# Reading a nanobody interface through its replacements

The target is a response regulator receiver protein from Sediminispirochaeta, possibly just one domain of it: MQTFILVEPNELFRLGLTLLFRSVGCEVFPVSSGGAAVALMYSREFYDGILMNSNLRTGVNAADAVSMIRSFSQVPILLFDATFHVRPYDSFCCESMPF

The starting binder is a nanobody (VHH) of 113 residues: EVQLVESGGGVVQPGGSLRLSCVASRIDISGHWMAWYRQTPGNQRDWLATILGDDTTIYADSVKGRFTVSRDNAKNTVYLQMNSLRPEDTALYYCRDLDSDYWGQGTLVTVSS

Here is the predicted structure of the unmutated complex.
């Protein structure tokens, strides 16, 4: 079973995406901010990937969150936007988006 | 009003050291995630280092091993010790409280021979 952190500030989208990924057999740890994602990565190093809204407006933005995570982890990161355009941040990470 | 005030910037030769301070007022930064950034003209601010609530530190690759972030909660202050400075470290340095999203005004560091 694959395990992901989901970073999505919008509560409805966060719930909807969480339920979608769980329905296809993934474990999802939803958070609403980039800082929370960094905290989860720091406390547990063994996630299969991170799914992150590229447009994080409050606190740690997506670019800074990626930079912080990369200082201690090579976990795959997929960036998406509100239209669900998916852009892999790192070519090693990009096979697991169900969209 | 909440203020973060950086100090300790100046002119230093390559290979030199500086210690920056960021003093917070009207907010208790104990347990907060505090970060240092820098900015060169015409560019976005670059993240350098973060001290987490439990005082664990993480660093961007460009400064790892040369810069050290620390804090003194009794003085409500965060420090950035910068060693082995290079001309490319010349920038305006900012302190940021990641929990409250306040920024300081910046302190200028110039590394030149």
């Amino acid at each position: 079973m694959q395990t992901f952190i989901l970073v999505e500030p919008n509560e409805l989208f966060r719930l909807g995406l969480t339920l979608l990924f769980r329905s296809v057999g993934c474990e999802v740890f939803p958070v609403s901010s980039g800082g929370a994602a960094v905290a989860l990565m720091y406390s547990r190093e063994f996630y299969d990937g991170i799914l992150m809204n590229s447009n994080l407006r409050t606190g740690v933005n997506a670019a800074d969150a990626v930079s912080m995570i990369r200082s201690f982890s090579q976990v795959p990161i997929l960036l998406f936007d509100a239209t669900f355009h998916v852009r892999p941040y790192d070519s090693f990470c990009c096979e697991s988006m169900p969209f | 009003e909440v203020q973060l005030v950086e100090s300790g910037g100046g002119v230093v030769q390559p290979g030199g050291s500086l210690r920056l301070s960021c003093v917070a007022s009207r907010i208790d930064i104990s347990g907060h995630w505090m970060a240092w950034y820098r900015q060169t003209p015409g560019n976005q601010r670059d993240w350098l280092a973060t001290i987490l609530g439990d005082d664990t530190t993480i660093y961007a690759d460009s400064v790892k091993g040369r810069f050290t972030v620390s804090r003194d909660n009794a003085k409500n202050t965060v420090y950035l010790q910068m060693n082995s400075l290079r001309p490319e470290d010349t920038a305006l340095y900012y302190c940021r409280d990641l929990d409250s999203d306040y920024w300081g005004q910046g302190t200028l560091v110039t590394v030149s021979s």

Residues are numbered sequentially along each chain, not by an antibody scheme. The target's site combines helical residues (Gly35, Val38, Ala39, Tyr42, Asp64, Ser67, Met68 and Ser71) with loop residues (Gly59, Val60 and Phe72). The binder meets it with all three binding loops, CDR1 to CDR3, and with framework residues Tyr37 and Trp47.

Every structure and effect on binding here comes from computation, not experiment. Each variant is built on, and compared with, the best design so far, called the incumbent.

## R96D + D101W

Q: Is the R96D + D101W variant predicted to bind more strongly than the starting design?

A: No, far more weakly. In the binder's CDR3, Arg96 hydrogen-bonds to the backbone of target Gly59, while Asp101 only grazes that glycine. The variant has no reliable pose. Losing a hydrogen-bond donor, placing negative charge near target Asp64 or adding tryptophan's bulk could each contribute.

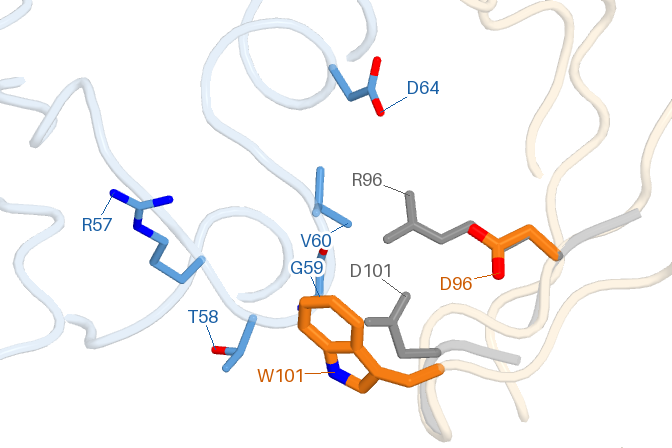
R96D + D101W is overlaid on the earlier pose, with old side chains gray, new ones orange, and target residues including Gly59 and Asp64 blue. Throughout, dashed lines are the polar contacts of just the one model drawn; the text follows the consensus of the predictions, so the two can differ.

## L52M

Q: Does L52M give the binder better predicted affinity than the incumbent has?

A: Yes, better affinity. Binder Leu52, in CDR2, rests against target Tyr42, and methionine keeps that partner. The contacts alone do not explain the gain, though a flexible, sulfur-containing chain may fit the aromatic ring more closely. This variant becomes the incumbent.

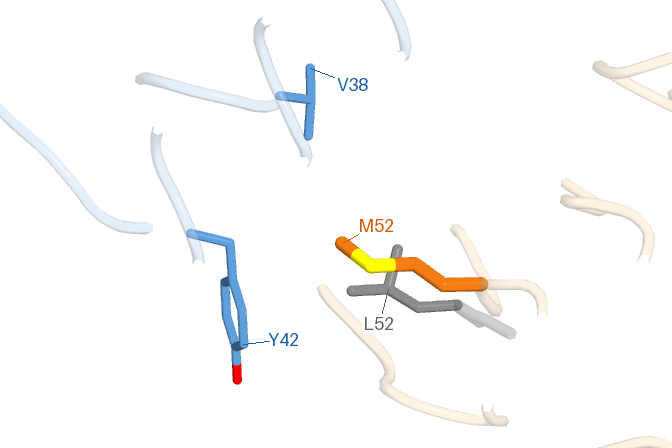
L52M is shown beside target Val38 and Tyr42.

## I58T + R96Q

Q: If you try I58T + R96Q, what predicted outcome would you anticipate?

A: A large decline. In the incumbent, CDR2's Ile58 sits against target Tyr42, Met68 and Phe72, and binder Arg96 forms a salt bridge with target Asp64 alongside its backbone bond. No dependable pose emerges. Threonine offers less nonpolar surface and glutamine has no charge, so either could be responsible.

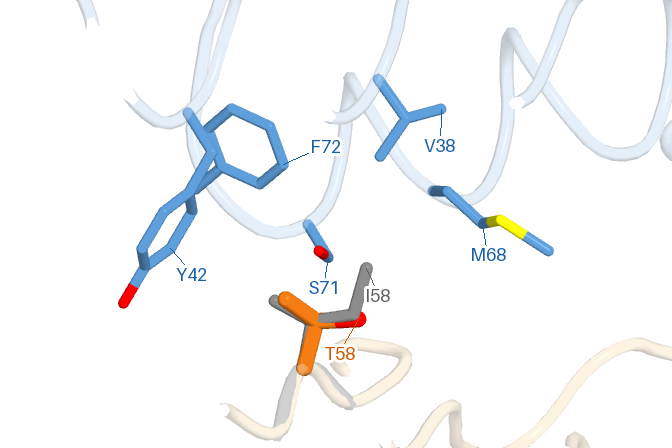
I58T is overlaid on the earlier pose near target Tyr42, Met68 and Phe72.

## T50E + M52I

Q: Is T50E + M52I expected to be a stronger binder than the incumbent?

A: No, much weaker. In CDR2, Thr50 just brushes target Met68, and Met52 lies against target Tyr42. The variant cannot be placed with confidence. Glutamate may put a charge in nonpolar surroundings, and branched isoleucine may fit the ring poorly, but the effects cannot be separated.

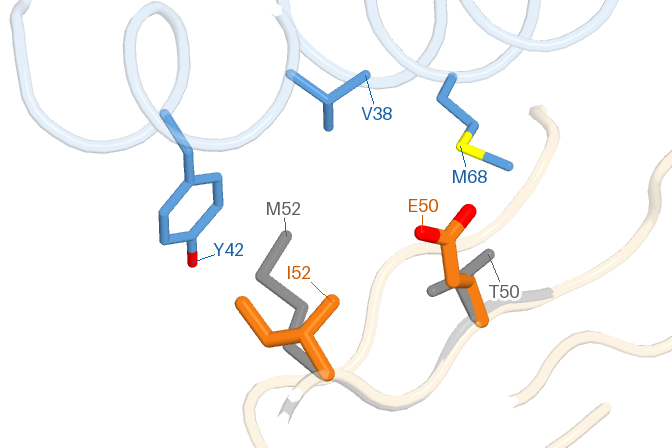
T50E + M52I is overlaid on the earlier pose near target Val38, Tyr42 and Met68.

## I58N

Q: Does I58N improve on the incumbent's computed affinity?

A: No, affinity is far poorer. This replacement alone removes the binder's isoleucine from target Tyr42, Met68 and Phe72, and leaves no reliable pose. A polar amide is probably a poor substitute for hydrocarbon in this greasy patch.

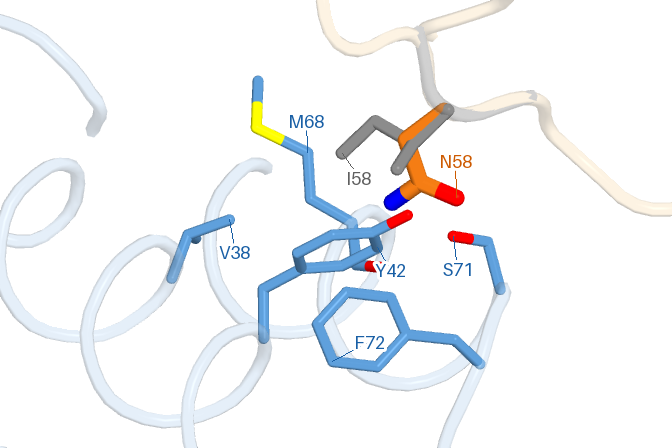
I58N is overlaid on the earlier pose near target Tyr42, Met68 and Phe72.

## I58Y + R96I

Q: What would you expect I58Y + R96I to do to modelled binding?

A: Cause a steep decline, with the pose left uncertain. Tyrosine may crowd the hydrophobic patch that binder Ile58 occupies. Isoleucine at 96, meanwhile, can reproduce neither arginine's hydrogen bond to target Gly59 nor its salt bridge to target Asp64. Neither replacement can be singled out.

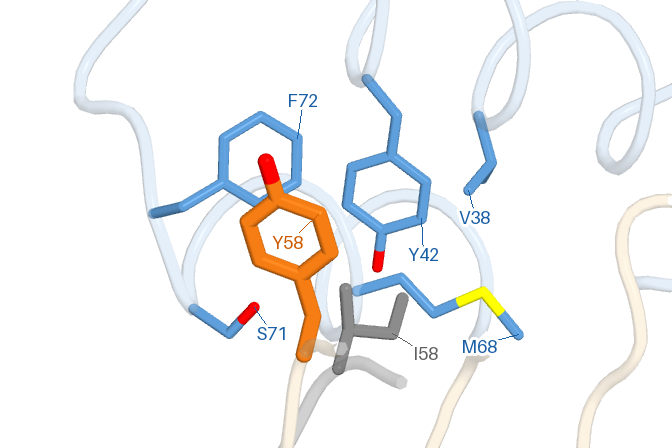
I58Y is shown among target Val38, Tyr42, Met68 and Phe72.

## T56I + R96Y

Q: Is the T56I + R96Y variant a stronger binder than the incumbent in the prediction?

A: No, weaker. At CDR2 position 56, isoleucine touches target Tyr42 as threonine does. Binder Tyr96 leans on target Gly59 but lacks arginine's hydrogen bond and salt bridge.

Elsewhere, binder Trp33 and Asp54 gain contact with target Tyr42, and binder Trp47 with target Asp64, while binder Trp47 and Lys64 let go of target Ser71. The lost polar bonds may outweigh the gains, though the blame cannot be divided between the replacements.

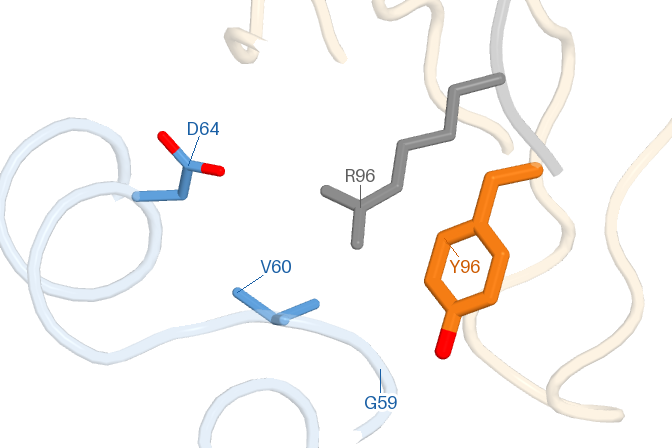
R96Y is shown beside target Gly59, Val60 and Asp64.

## I58F

Q: Does I58F give better predicted affinity than the incumbent has?

A: No, poorer affinity. Binder Phe58 keeps target Tyr42 and reaches Val38, but gives up Met68 and Phe72. Being hydrophobic is apparently not enough here: a rigid ring seems unable to settle where isoleucine does.

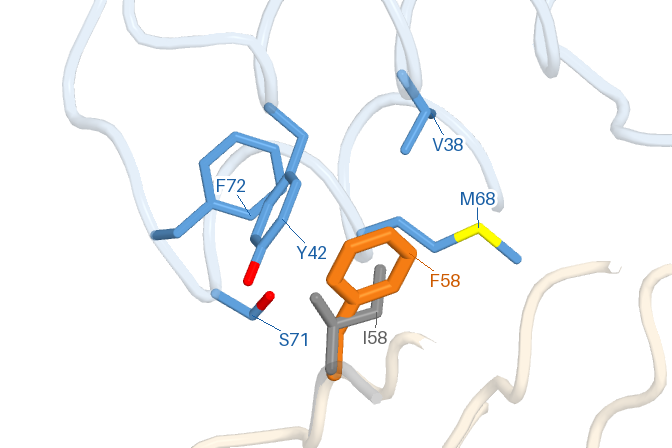
I58F is shown among target Val38, Tyr42, Met68 and Phe72.

## T50G

Q: If you try T50G, what computed outcome would you anticipate?

A: A large decline. Binder Thr50 makes only glancing contact with target Met68, yet with glycine no trustworthy pose is found. So faint a contact hardly explains the loss. Threonine may instead support the shape of CDR2, which glycine would loosen.

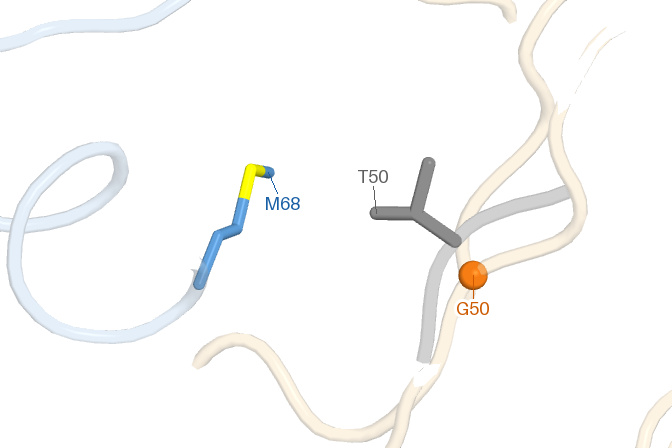
T50G is shown beside target Met68.

## L98I + D101N

Q: Is L98I + D101N predicted to bind more strongly than the incumbent?

A: No, far more weakly. In CDR3, Leu98 rests on target Val60 and Asp101 skims target Gly59. Both replacements look conservative, one moving a branch and the other removing a charge, yet the pose becomes unreliable. The contacts do not reveal which matters.

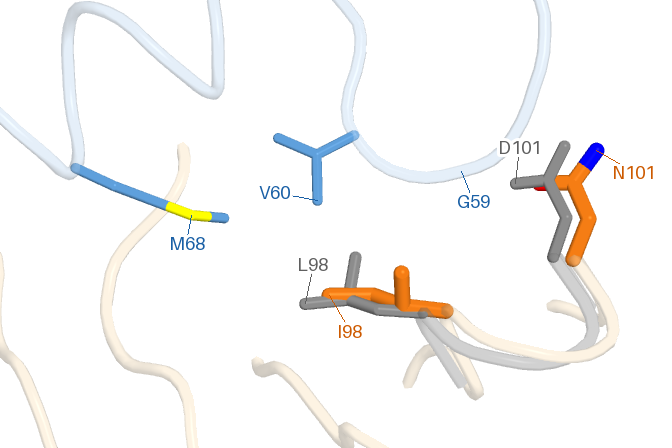
L98I + D101N is shown near target Gly59, Val60 and Met68.

## T50Y

Q: Does T50Y raise modelled affinity above the incumbent's?

A: No, affinity is much poorer. A large ring replaces the binder's small threonine beside target Met68, and the variant finds no convincing pose. Taken with T50G, this suggests that the position needs a side chain but has little room to spare.

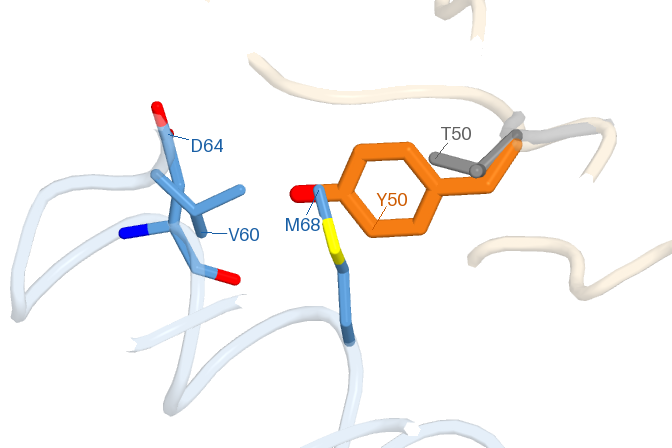
T50Y is overlaid on the earlier pose near target Val60, Asp64 and Met68.

## W33Q

Q: What predicted outcome would you anticipate from W33Q?

A: A decline. Trp33, in CDR1, covers target Val38 and Ala39. Glutamine instead touches target Gly35 and hydrogen-bonds to its backbone. Binder Asp101 gains a backbone bond to target Gly59, but binder Tyr37 and Arg96 lose their respective packing and salt bridge with target Asp64. The new hydrogen bonds apparently cannot make up for these losses and the missing ring.

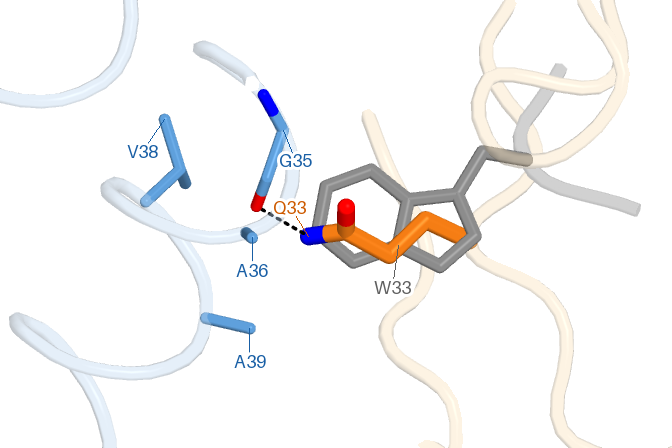
W33Q is shown beside target Gly35, Val38 and Ala39.

## L98W

Q: Is the L98W variant expected to bind more strongly than the incumbent?

A: No, more weakly. Binder Leu98 contacts target Val60, whereas tryptophan spreads over Gly59, Val60, Asp64 and Met68. Wider contact need not mean a better fit: the bulky ring may crowd the site or partly bury the target's charged Asp64.

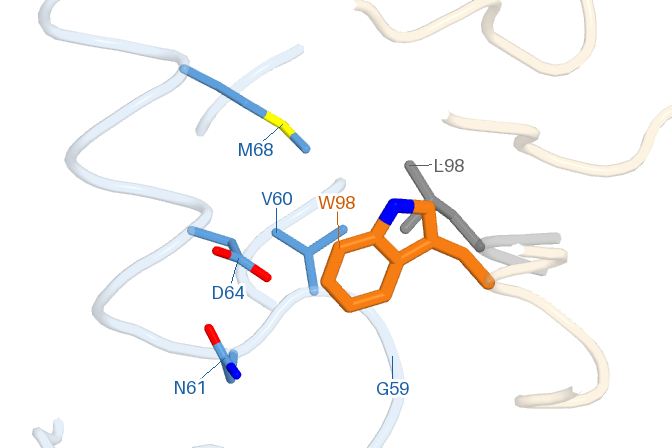
L98W is shown among target Gly59, Val60, Asp64 and Met68.

## I58L

Q: Does I58L give better computed affinity than the incumbent has?

A: Yes, better affinity. Binder Leu58 keeps isoleucine's partners, target Tyr42, Met68 and Phe72, so the gain is not explained by new contacts. Leucine has the same size and nonpolar character but branches farther from the backbone, which may suit the patch's shape. The incumbent now carries L52M + I58L.

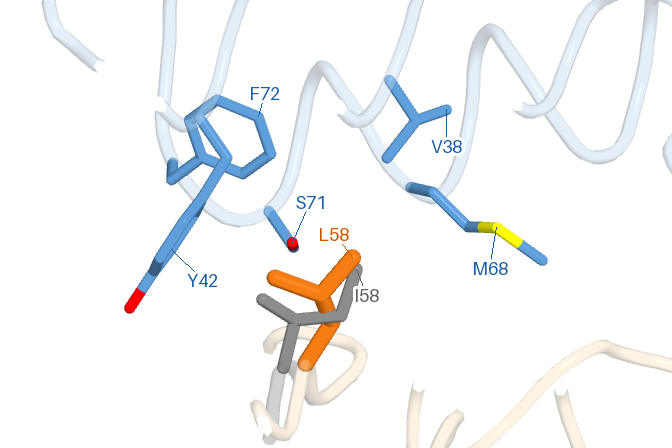
I58L is shown among target Tyr42, Met68 and Phe72.

## T56N + L98F

Q: If you try T56N + L98F, what would you anticipate for predicted binding?

A: An improvement. Binder Asn56 stays against target Tyr42, as threonine does. Binder Phe98 keeps leucine's contact with target Val60 and adds Gly59 and Met68, without reaching Asp64 as tryptophan does. The smaller ring may fill this space more comfortably, although neither replacement is tested alone. Both join the incumbent.

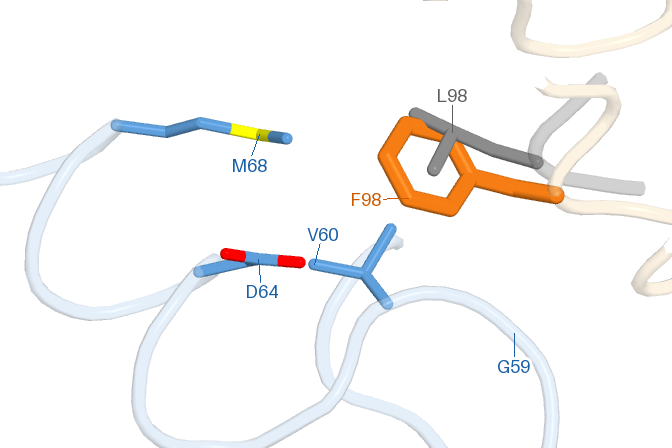
L98F is shown among target Gly59, Val60, Asp64 and Met68.

## T50V

Q: Is the T50V variant predicted to be a stronger binder than the incumbent?

A: No, roughly equivalent. Binder Val50 presses more fully on target Met68 than threonine does, while binder Leu58 loses that contact. Hydrogen bonds appear from binder Trp47 to target Ser67 and from binder Asp101 to the target's Gly59 backbone, with no clear net benefit. Valine resembles threonine in shape, suggesting that shape matters more here than the hydroxyl. The incumbent keeps Thr50.

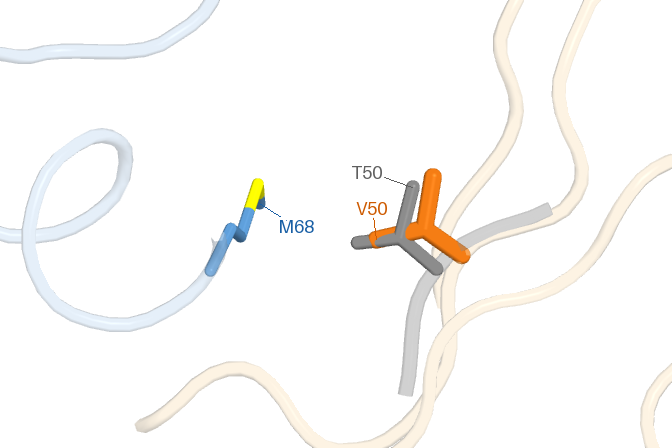
T50V is shown beside target Met68.

## N56H

Q: Does N56H give better modelled affinity than the incumbent has?

A: No, about equal affinity. Histidine, like asparagine, lies against target Tyr42, and its ring brings no evident advantage. This binder position seems fairly tolerant, and Asn56 stays.

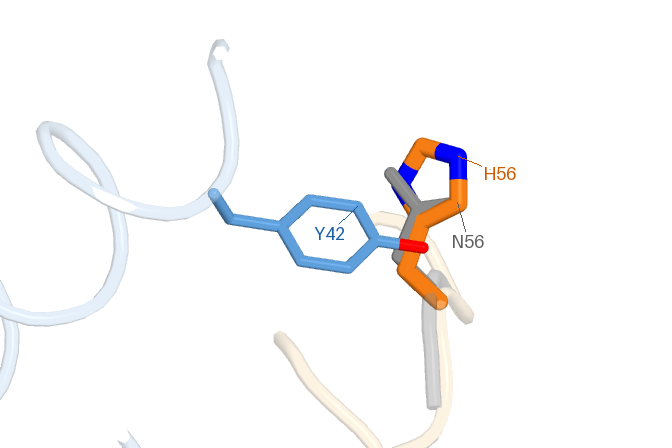
N56H is shown beside target Tyr42.

## H32L

Q: What computed outcome would you anticipate from H32L?

A: A large decline. Neither histidine nor leucine at this CDR1 position makes steady contact with the target, yet the interface shifts. Binder Trp33 loses target Gly35, binder Leu58 loses target Met68, and binder Tyr37 loses its hydrogen bond to target Asp64. Binder Trp47 now touches that aspartate, and binder Phe98 reaches target Gly35 and Val38. The effect is presumably indirect, perhaps through the loop shape that positions Trp33.

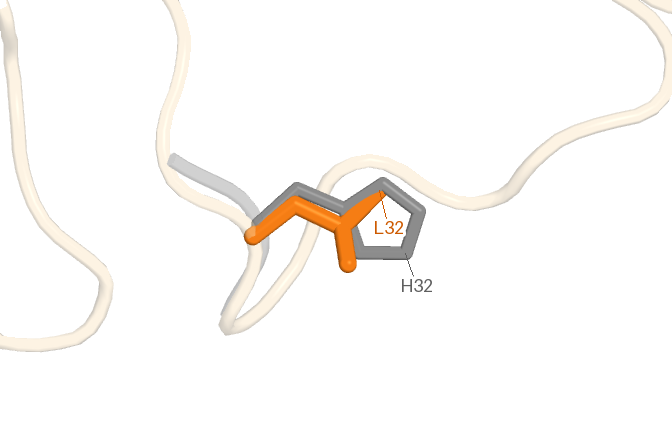
H32L is shown with the old binder overlaid on the new pose and no target residue near enough to draw.

## The resulting design

The best design carries L52M + T56N + I58L + L98F: EVQLVESGGGVVQPGGSLRLSCVASRIDISGHWMAWYRQTPGNQRDWLATIMGDDNTLYADSVKGRFTVSRDNAKNTVYLQMNSLRPEDTALYYCRDFDSDYWGQGTLVTVSS

It is predicted to bind far better than the starting design, although confidence in its modelled interface is only moderate.

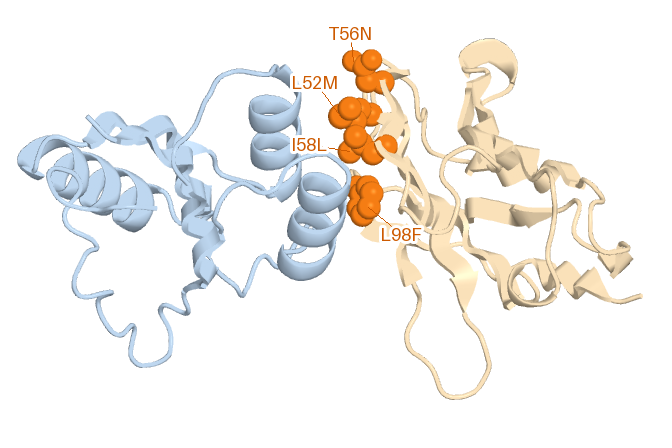
The whole complex shows the target in pale blue, the binder in pale orange, and side chains that differ from the start as orange spheres.

## What this target wants

The predictions favor well-fitted nonpolar contact. In the binder's CDR2, that means leucine at 58 against target Tyr42, Met68 and Phe72, and methionine at 52 against Tyr42. Binder position 56 accepts asparagine or histidine, and 50 a small branched residue, threonine or valine. Binder Trp33 covers target Gly35, Val38 and Ala39, while Phe98, favored together with Asn56, covers target Gly59, Val60 and Met68.

The binder's framework contributes too, though it is never varied: Trp47 lies on target Ser67 and Met68, Tyr37 hydrogen-bonds to target Asp64, and binder Lys64 bonds to the backbone of target Ser71.

The predictions disfavor asparagine or phenylalanine at binder position 58, glycine or tyrosine at 50, tryptophan at 98, glutamine at 33 and leucine at 32. Keeping Arg96 also looks prudent, since every variant replacing it fares worse, but it is never changed alone and is not among the final design's main contacts.